Interviewer: The target is zebrafish TBCC domain-containing protein 1: PPGSRLVLMSQVCKQTLAKDSEKLNDVNIKLHRCSEAFIYLLSPLWSVTLDKCRNSTLVLGPVRTSVHIQSCENVRVVCVAGRLTIGGSFNCTIHSLTPTRPLLLPGNASLTLGPFHTQYPTLEDHMASAGLAVVPNLWNQPLLFGV

The starting binder is an antibody Fv: VH: QVQLVQSGAEVKKPGASVKVSCKASGYTFSRYVINWMRQAPGQGLEWMGMISPIFDTMQYADKFQGRVTFTLDTSISTAYMELSRLRSDDTAVYYCARDYGIKWEFDYWGQGTLVTVSS VL: DVVMTQSPLSLPVTLGQPASISCRSSQSLVHADGKTYLHWYLQKPGQSPQLLIYKVSNRDSGVPDRFSGSGSGTDFTLKISRVEAEDVGVYYCMQGVEYPYTFGQGTKLEIK

Folding the sequences together gives this model.
């Protein structure tokens, strides 16, 4: 069932991890303590949490529910997501397409937000399957919470 | 069929820059990552980095960080590698090669571009 | 950096005889995704390198079945069951596991 599985990717270091398998469809992803990594997860996903990652680049397929970025440093994230939440993170760049206002929690510094700008052949199909086709992009309207 | 055709040989002075082109044909350019390697005379192969047309992302080997720039012109299916502040030990044949996804499985390579750096 | 060490560096072989090339890595080549990213390339005289074997044992399209690859972890082997004249060149192993990605020094195969 959608959103019922969790895949943990922990301590990926100095590697490029690229997956586009239908086995990742509608899966919850947690990326934990990855460093100097390039991670490409090109499937429609249920949710994604980045926790304590540094010096890394993440390119995600469309995420139905939420992308949560917490306690990250020097990380670049490219995503389409229903919701985007960022907390406790330093010197990170997030390029997104999201129909809700990005939520900025306490502890952030030196964040850069920008519009989604990537393309891959099945992107539009993945956006449709995540319920994110033909949605507005609110990347530039962040909401500060608890600051 | 599948071809990667590189620009011609270059002779450069120390301190200059060089830009090598790699024009792809016979396949869907946006589905393959372009990797750059070099091979000094009589030596083995050295990976310089890669650029992904899909994700507009680049990886540069640390040794070249700050001196090398990869770019693409997708309208003409061409990748470029520019190396600045050239030194005599940059004399090498430079190769582009394609990789489906990110697997390091370079099934087609360009013919190579000799760059000679001499005063 | 992951160091890739090949032996022998020079391999003279009589036509029709077997050849074997060893490649050892300074650390495991099992990637975070569970696959082993060890590849073999052949550079024929005057030519660009060409992919021969990918992910330890898989022959690339058009590669004759006299070429086989094996190994695991840090120790890998390329075998040619019967060397033909067209097999002359330099063989490189390559790891795609840890940045920066690295090649072995090369093994020059020659006909005696």
């Amino acid at each position: 069932p959608p959103g019922s599985r969790l895949v943990l990717m922990s301590q990926v270091c100095k590697q490029t991890l690229a997956k586009d398998s239908e086995k990742l469809n509608d899966v919850n992803i947690k990326l934990h303590r990855c460093s100097e990594a390039f991670i490409y997860l090109l499937s429609p996903l249920w949710s994604v949490t980045l926790d304590k990652c540094r010096n890394s680049t993440l390119v995600l397929g469309p995420v139905r529910t939420s992308v949560h970025i917490q306690s990250c440093e020097n990380v670049r994230v490219v995503c389409v997501a229903g919701r985007l939440t960022i907390g406790g993170s330093f010197n990170c760049t997030i390029h997104s397409l999201t129909p809700t206002r990005p939520l900025l929690l306490p502890g952030n510094a030196s964040l850069t937000l920008g519009p989604f700008h990537t393309q891959y052949p099945t992107l539009e199909d993945h956006m449709a399957s995540a319920g994110l086709a033909v949605v507005p992009n609110l990347w530039n309207q962040p909401l500060l919470f608890g600051v | 069929q599948v071809q990667l055709v590189q620009s011609g040989a270059e002779v450069k002075k120390p301190g200059a820059s060089v830009k090598v082109s790699c024009k792809a044909s016979g396949y869907t350019f946006s589905r393959y990552v372009i990797n750059w390697m070099r091979q000094a005379p009589g030596q083995g192969l050295e990976w310089m980095g890669m650029i992904s047309p899909i994700f507009d992302t680049m990886q540069y080997a640390d040794k070249f960080q700050g001196r090398v720039t990869f770019t693409l012109d997708t309208s003409i299916s061409t990748a470029y590698m520019e190396l600045s502040r050239l030194r005599s030990d940059d004399t090498a044949v430079y190769y582009c090669a394609r990789d489906y996804g990110i697997k390091w499985e370079f099934d087609y390579w360009g013919q190579g571009t000799l760059v000679t750096v001499s005063s | 950096d992951v160091v890739m060490t090949q032996s022998p560096l020079s391999l003279p072989v009589t036509l029709g005889q077997p050849a074997s090339i060893s490649c050892r890595s300074s650390q495991s080549l099992v990637h975070a995704d569970g696959k082993t990213y060890l590849h073999w390339y052949l550079q024929k005289p005057g030519q660009s390198p060409q992919l021969l074997i990918y992910k330890v044992s898989n022959r690339d399209s058009g590669v004759p079945d006299r070429f086989s690859g094996s190994g695991s972890g840090t120790d890998f082997t390329l075998k040619i069951s019967r060397v033909e004249a067209e097999d002359v060149g330099v063989y490189y192993c390559m790891q795609g596991v840890e940045y920066p990605y690295t090649f072995g020094q090369g093994t020059k195969l020659e006909i005696k």

Where do they meet?

Designer: Mostly along the target's strands. H: and L: mark the binder's heavy and light chains, target residues have no prefix, and each chain is numbered sequentially. In CDR-H2, H:Phe55 rests against Tyr40, Leu42 and Val59, while H:Thr57 hydrogen-bonds to Tyr40. CDR-H3 covers Thr16 and Tyr40, and the light chain lies along Lys14 through Leu17. These structures and the binding verdicts drawn from them are computed, not measured.

Interviewer: I need a binder at least as good as this starting incumbent. Does H:Met50→Phe with H:Phe55→Ile clear that bar?

Designer: No, it is predicted to fall far short. H:Met50 only grazes Tyr40, whereas H:Phe55 covers a hydrophobic patch, and the mutant cannot be placed reliably. Losing that ring may be the cause, but the two mutations are not separated.

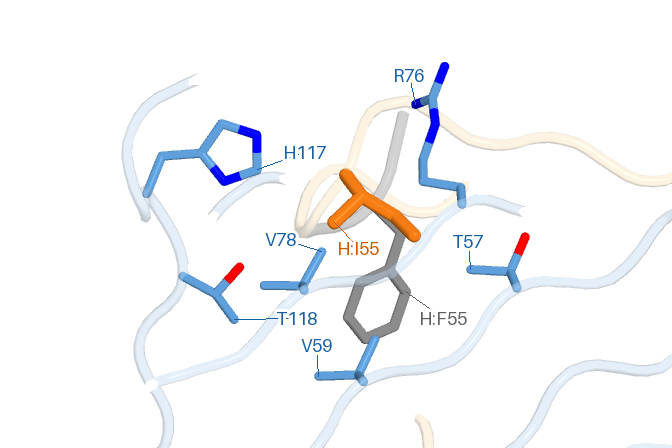
H:Phe55→Ile near Val59, Arg76 and Val78, with the old binder overlaid on the new pose, the old side chain gray, the new orange and target residues blue. In every panel, a dashed line is a polar contact in that particular model; the text follows the consensus of the predictions, so the two can differ.

Interviewer: Does H:Met50→Trp with L:Val97→Thr bind more tightly than the incumbent?

Designer: Yes, more tightly in the prediction, so it becomes the incumbent. H:Trp50 trades a marginal touch on Tyr40 for packing against Phe38, although H:Gln59 loses its hydrogen bond to Thr16. L:Thr97 skims Lys14 and Gln15, as valine does. Ring-against-ring packing is a plausible reason, but the gain belongs to the pair.

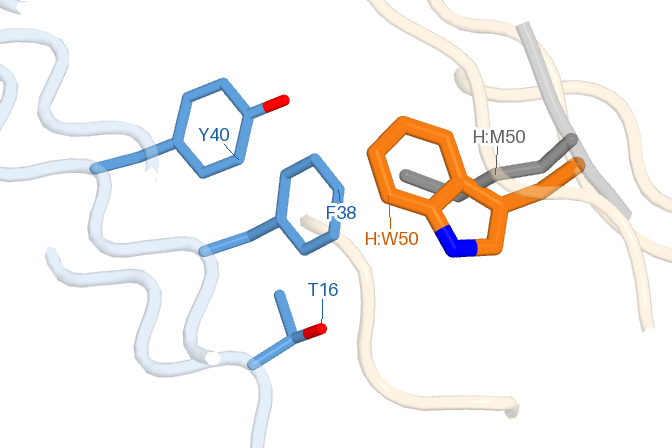
H:Met50→Trp with Thr16, Phe38 and Tyr40.

Interviewer: How do H:Tyr100→Lys and H:Ile102→Val, in CDR-H3, alter the interaction?

Designer: The predicted interaction is greatly diminished. In the incumbent, H:Ile102 leans on Ala18 and H:Tyr100 has no consistent partner. The mutant has no dependable binding mode. Perhaps the tyrosine supports the loop, or valine reaches too little of the target.

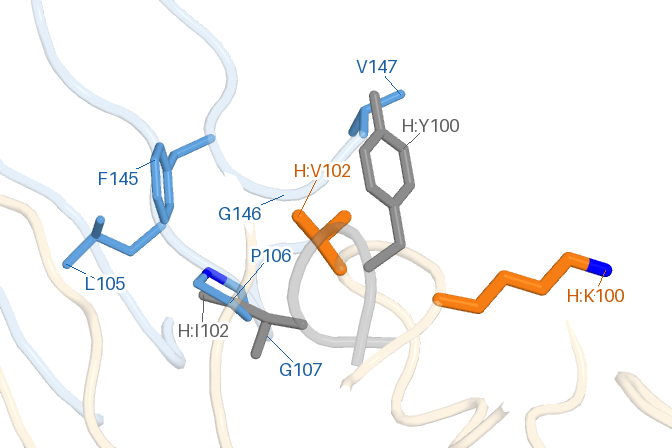
H:Tyr100→Lys and H:Ile102→Val near Leu105, Pro106 and Phe145, with the old binder overlaid on the new pose.

Interviewer: Is H:Gln59→Val alone at least as good as the incumbent?

Designer: No, its computed binding falls far short. Glutamine lies against Phe38, and with valine the binder's placement becomes uncertain. A short, branched side chain probably cannot reach that ring in the same way.

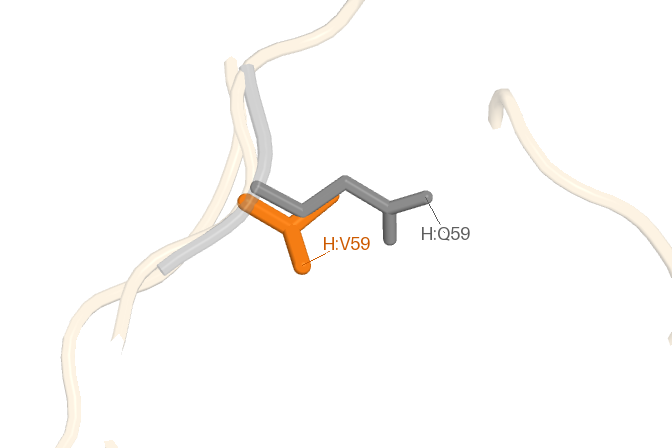
Close-up of H:Gln59→Val.

Interviewer: Does H:Thr57→Gln with L:His31→Met bind more tightly?

Designer: No, much less tightly, by prediction. H:Thr57 hydrogen-bonds to Tyr40, while L:His31, in CDR-L1, sits against Gln15 and Leu17 and bonds to the Thr16 backbone. No trustworthy complex emerges for the mutant. Glutamine may be too long for the first bond, and methionine is poorly suited to the second.

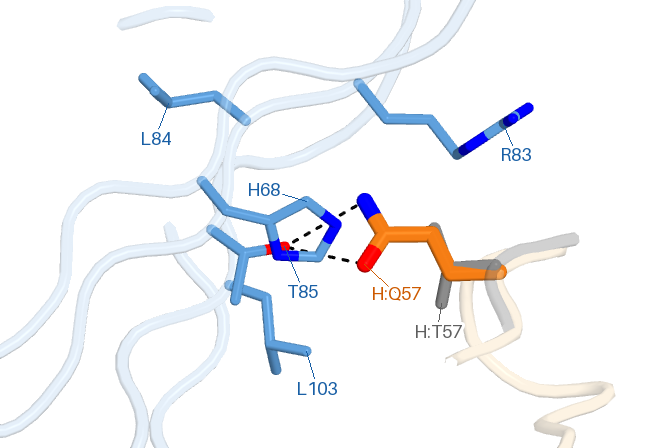
H:Thr57→Gln near His68, Arg83 and Thr85, with the old binder overlaid on the new pose.

Interviewer: What do H:Met58→Glu and H:Gln59→Lys do to the interaction?

Designer: They enhance it in the model, and both join the incumbent. H:Glu58 still only brushes Phe38, and H:Lys59 keeps the packing against it, while H:Phe55 loses a contact with Thr118. Lysine's long carbon chain can lie along an aromatic ring, but the contacts do not explain the gain.

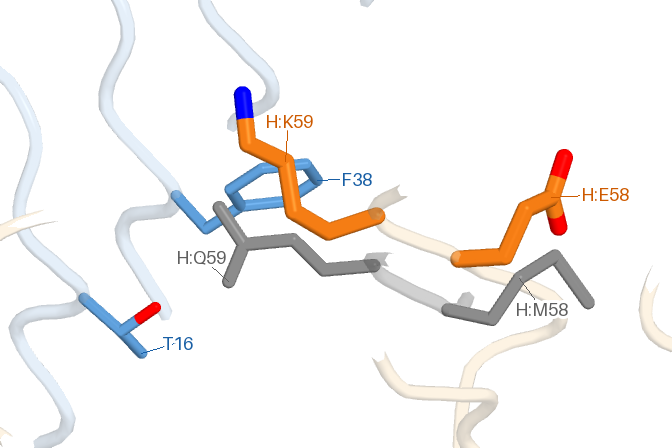
H:Met58→Glu and H:Gln59→Lys with Thr16 and Phe38.

Interviewer: Does H:Glu58→Met with L:Glu98→Gln meet the incumbent's standard?

Designer: No, it is predicted to miss by a wide margin. H:Glu58 hardly meets Phe38, but L:Glu98, in CDR-L3, lies against Lys14. The mutant's position is unresolved. Both mutations remove a negative charge, and the one beside Lys14 may matter, though neither is isolated.

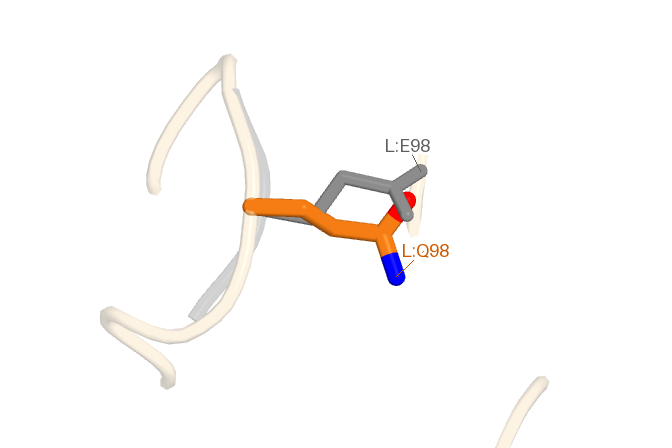
L:Glu98→Gln, with the old binder overlaid on the new pose.

Interviewer: Does pairing H:Glu58→Met with L:His31→Gln give tighter binding than the incumbent's?

Designer: No, expected binding is far weaker. The mutations alter a glancing contact with Phe38 and the histidine's hold on Gln15, Thr16 and Leu17. The resulting complex is too uncertain to interpret, and either mutation could be responsible.

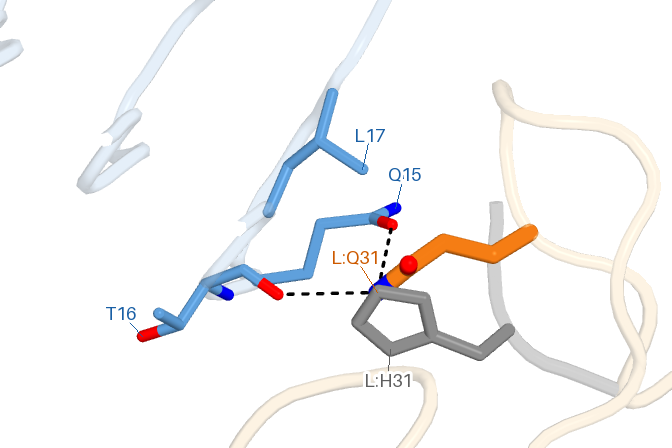
L:His31→Gln with Gln15, Thr16 and Leu17.

Interviewer: How do H:Ile102→Met and L:Tyr99→Leu change the interaction?

Designer: The modelled interaction is slightly diminished, so the incumbent stays. H:Met102 keeps Thr16 and Tyr40 and adds Ala18. L:Leu99 retains the backbone-to-backbone bond with Lys14 and the packing against Lys14 and Phe38, but loses Gln15 and the hydrogen bond to Thr16. Meanwhile L:Tyr101 gains a bond to Thr16, and H:Ile54 replaces H:Phe55 against Tyr120. Such compensation may keep the cost small.

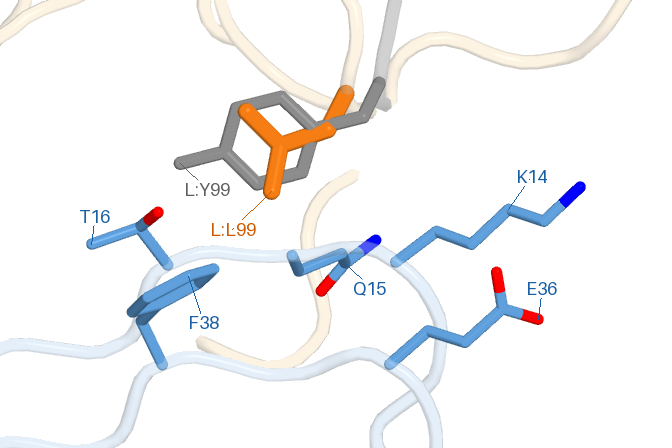
L:Tyr99→Leu with Lys14, Gln15, Thr16 and Phe38.

Interviewer: Does L:His31→Gln by itself at least match the incumbent?

Designer: No, it falls far short in the prediction. Glutamine keeps Gln15 and the bond to the Thr16 backbone but loses Leu17, and L:Ala32 leaves Val12. H:Phe55 exchanges Tyr120 for Thr118, and Arg76 gains a bond to its backbone and a salt bridge with H:Asp56. Those gains evidently do not compensate, which suggests that the histidine ring's fit matters beyond its hydrogen bond.

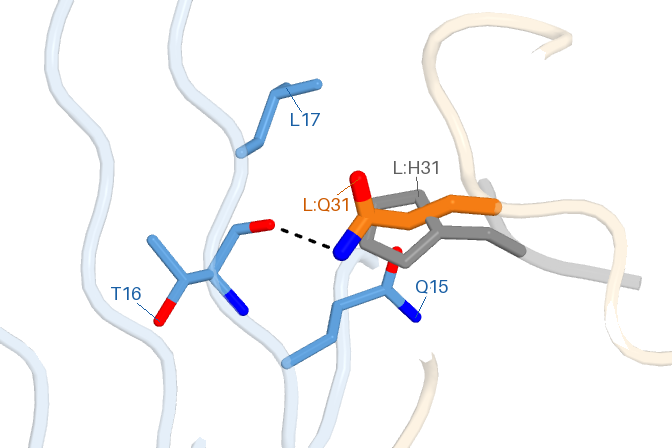
L:His31→Gln beside Gln15, Thr16 and Leu17.

Interviewer: Does H:Phe55→Tyr with H:Glu58→Met hold the target more tightly?

Designer: No, far less tightly, as computed. The incumbent's H:Phe55 nestles among Tyr40, Leu42, Val59 and Tyr120, and the mutant finds no convincing fit. An added hydroxyl may be costly to bury there, but losing H:Glu58, at the edge of Phe38, could also contribute.

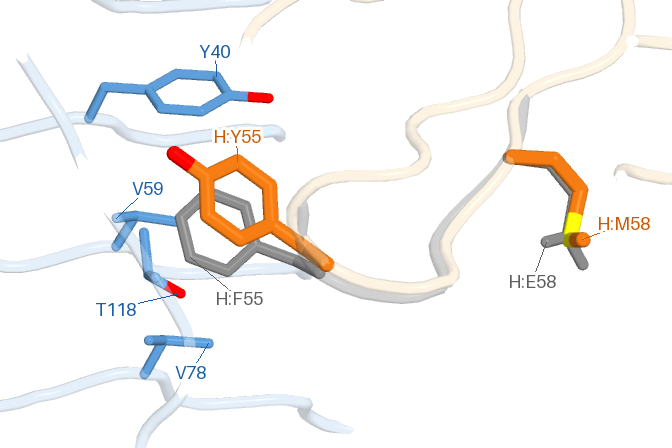
H:Phe55→Tyr and H:Glu58→Met with Tyr40, Val59, Val78 and Thr118, the old binder overlaid on the new pose.

Interviewer: What effect do H:Ile102→Phe and L:Ala32→Ser have on the interaction?

Designer: It is predicted to be enhanced, making this mutant the incumbent. H:Phe102 meets Thr16 and Tyr40, as isoleucine does, but offers a broader surface. L:Ser32 keeps the backbone bond to Gln15 and adds a side-chain hydrogen bond to it, giving up alanine's contact with Val12. The ring, the hydroxyl or both could account for the gain.

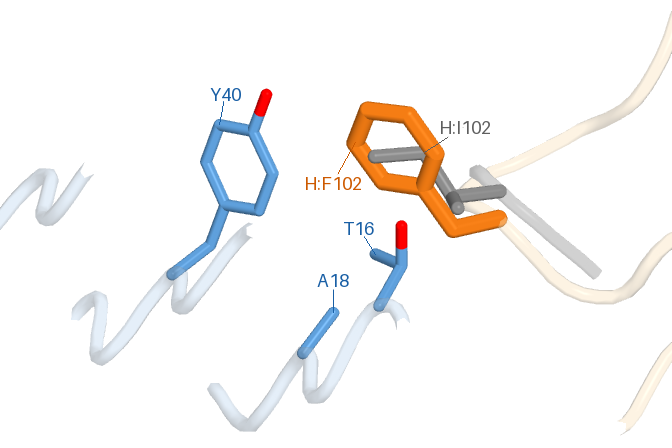
H:Ile102→Phe with Thr16, Ala18 and Tyr40.

Interviewer: Does H:Phe55→Trp clear the bar this incumbent sets?

Designer: No, predicted binding falls far below it. Phenylalanine now touches Tyr40, Leu42, Val59, Thr118 and Tyr120, while tryptophan yields no reliable arrangement. Its larger ring system probably does not fit that pocket.

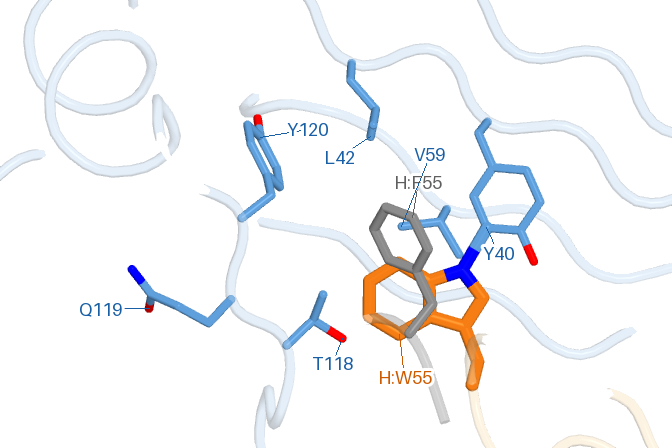
H:Phe55→Trp with Tyr40, Leu42, Val59 and Tyr120.

Interviewer: Does H:Phe55→Leu with L:His31→Asn bind more tightly than the incumbent?

Designer: No, much less tightly in the model. H:Leu55 keeps only Val59 of the old pocket and moves toward the target's Thr57 and Val78. L:Asn31 merely grazes Gln15 and Thr16. H:Thr57 loses its bond to Tyr40 and meets Arg76, and L:Ser32 loses its backbone bond to Gln15, although H:Ser52 and H:Ile54 pick up Tyr40. The smaller side chains appear to let the interface slip.

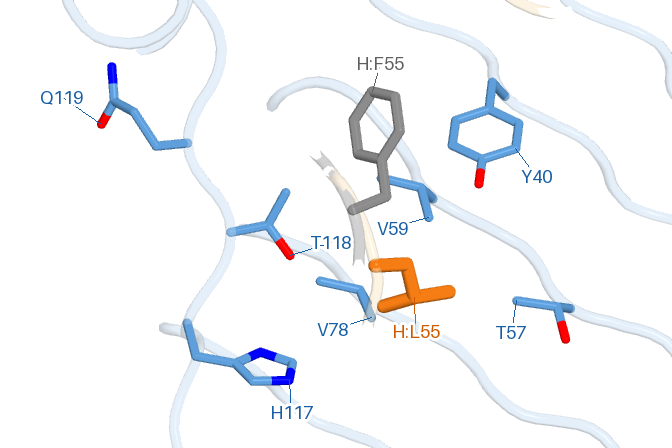
H:Phe55→Leu with the target's Tyr40, Thr57, Val59 and Val78.

Interviewer: Which design ranks highest overall?

Designer: The one carrying H:Met50→Trp, H:Met58→Glu, H:Gln59→Lys, H:Ile102→Phe, L:Ala32→Ser and L:Val97→Thr: VH: QVQLVQSGAEVKKPGASVKVSCKASGYTFSRYVINWMRQAPGQGLEWMGWISPIFDTEKYADKFQGRVTFTLDTSISTAYMELSRLRSDDTAVYYCARDYGFKWEFDYWGQGTLVTVSS VL: DVVMTQSPLSLPVTLGQPASISCRSSQSLVHSDGKTYLHWYLQKPGQSPQLLIYKVSNRDSGVPDRFSGSGSGTDFTLKISRVEAEDVGVYYCMQGTEYPYTFGQGTKLEIK

It is predicted to bind far better than the start, with moderate confidence in its modelled interface.

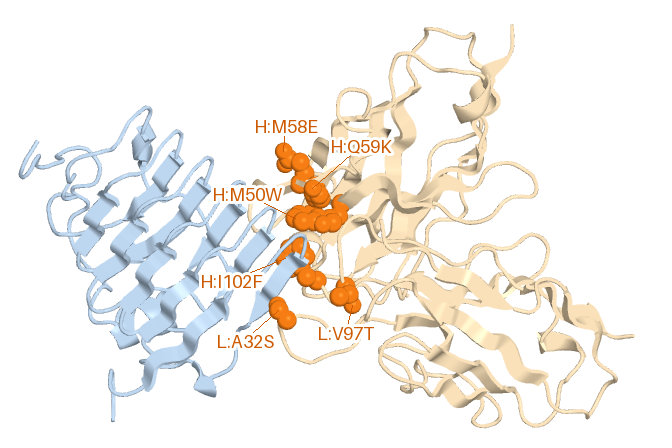
The whole final complex, with the target pale blue, the binder pale orange and side chains that differ from the start as orange spheres.

Interviewer: What does this target want from a binder?

Designer: The predictions favor H:Phe55 in the hydrophobic pocket around Tyr40, Leu42 and Val59, and L:His31 against Gln15, Thr16 and Leu17. They also favor aromatic or long side chains over the strands: H:Trp50 and H:Lys59 on Phe38, and H:Phe102 on Thr16 and Tyr40. Each of those three arrives with a partner mutation, so its own contribution is uncertain.

The favored polar contacts are hydrogen bonds from H:Thr57 to Tyr40, L:Ser32 to Gln15, and L:Tyr99 to Thr16 and the Lys14 backbone, with acidic L:Glu98 beside Lys14.

The clearest things to avoid, on these predictions, are tryptophan in place of H:Phe55, glutamine in place of L:His31, and valine at H:59. Other replacements for H:Phe55 and L:His31, and the removal of H:Glu58, also fare badly, though that evidence comes only from paired mutations.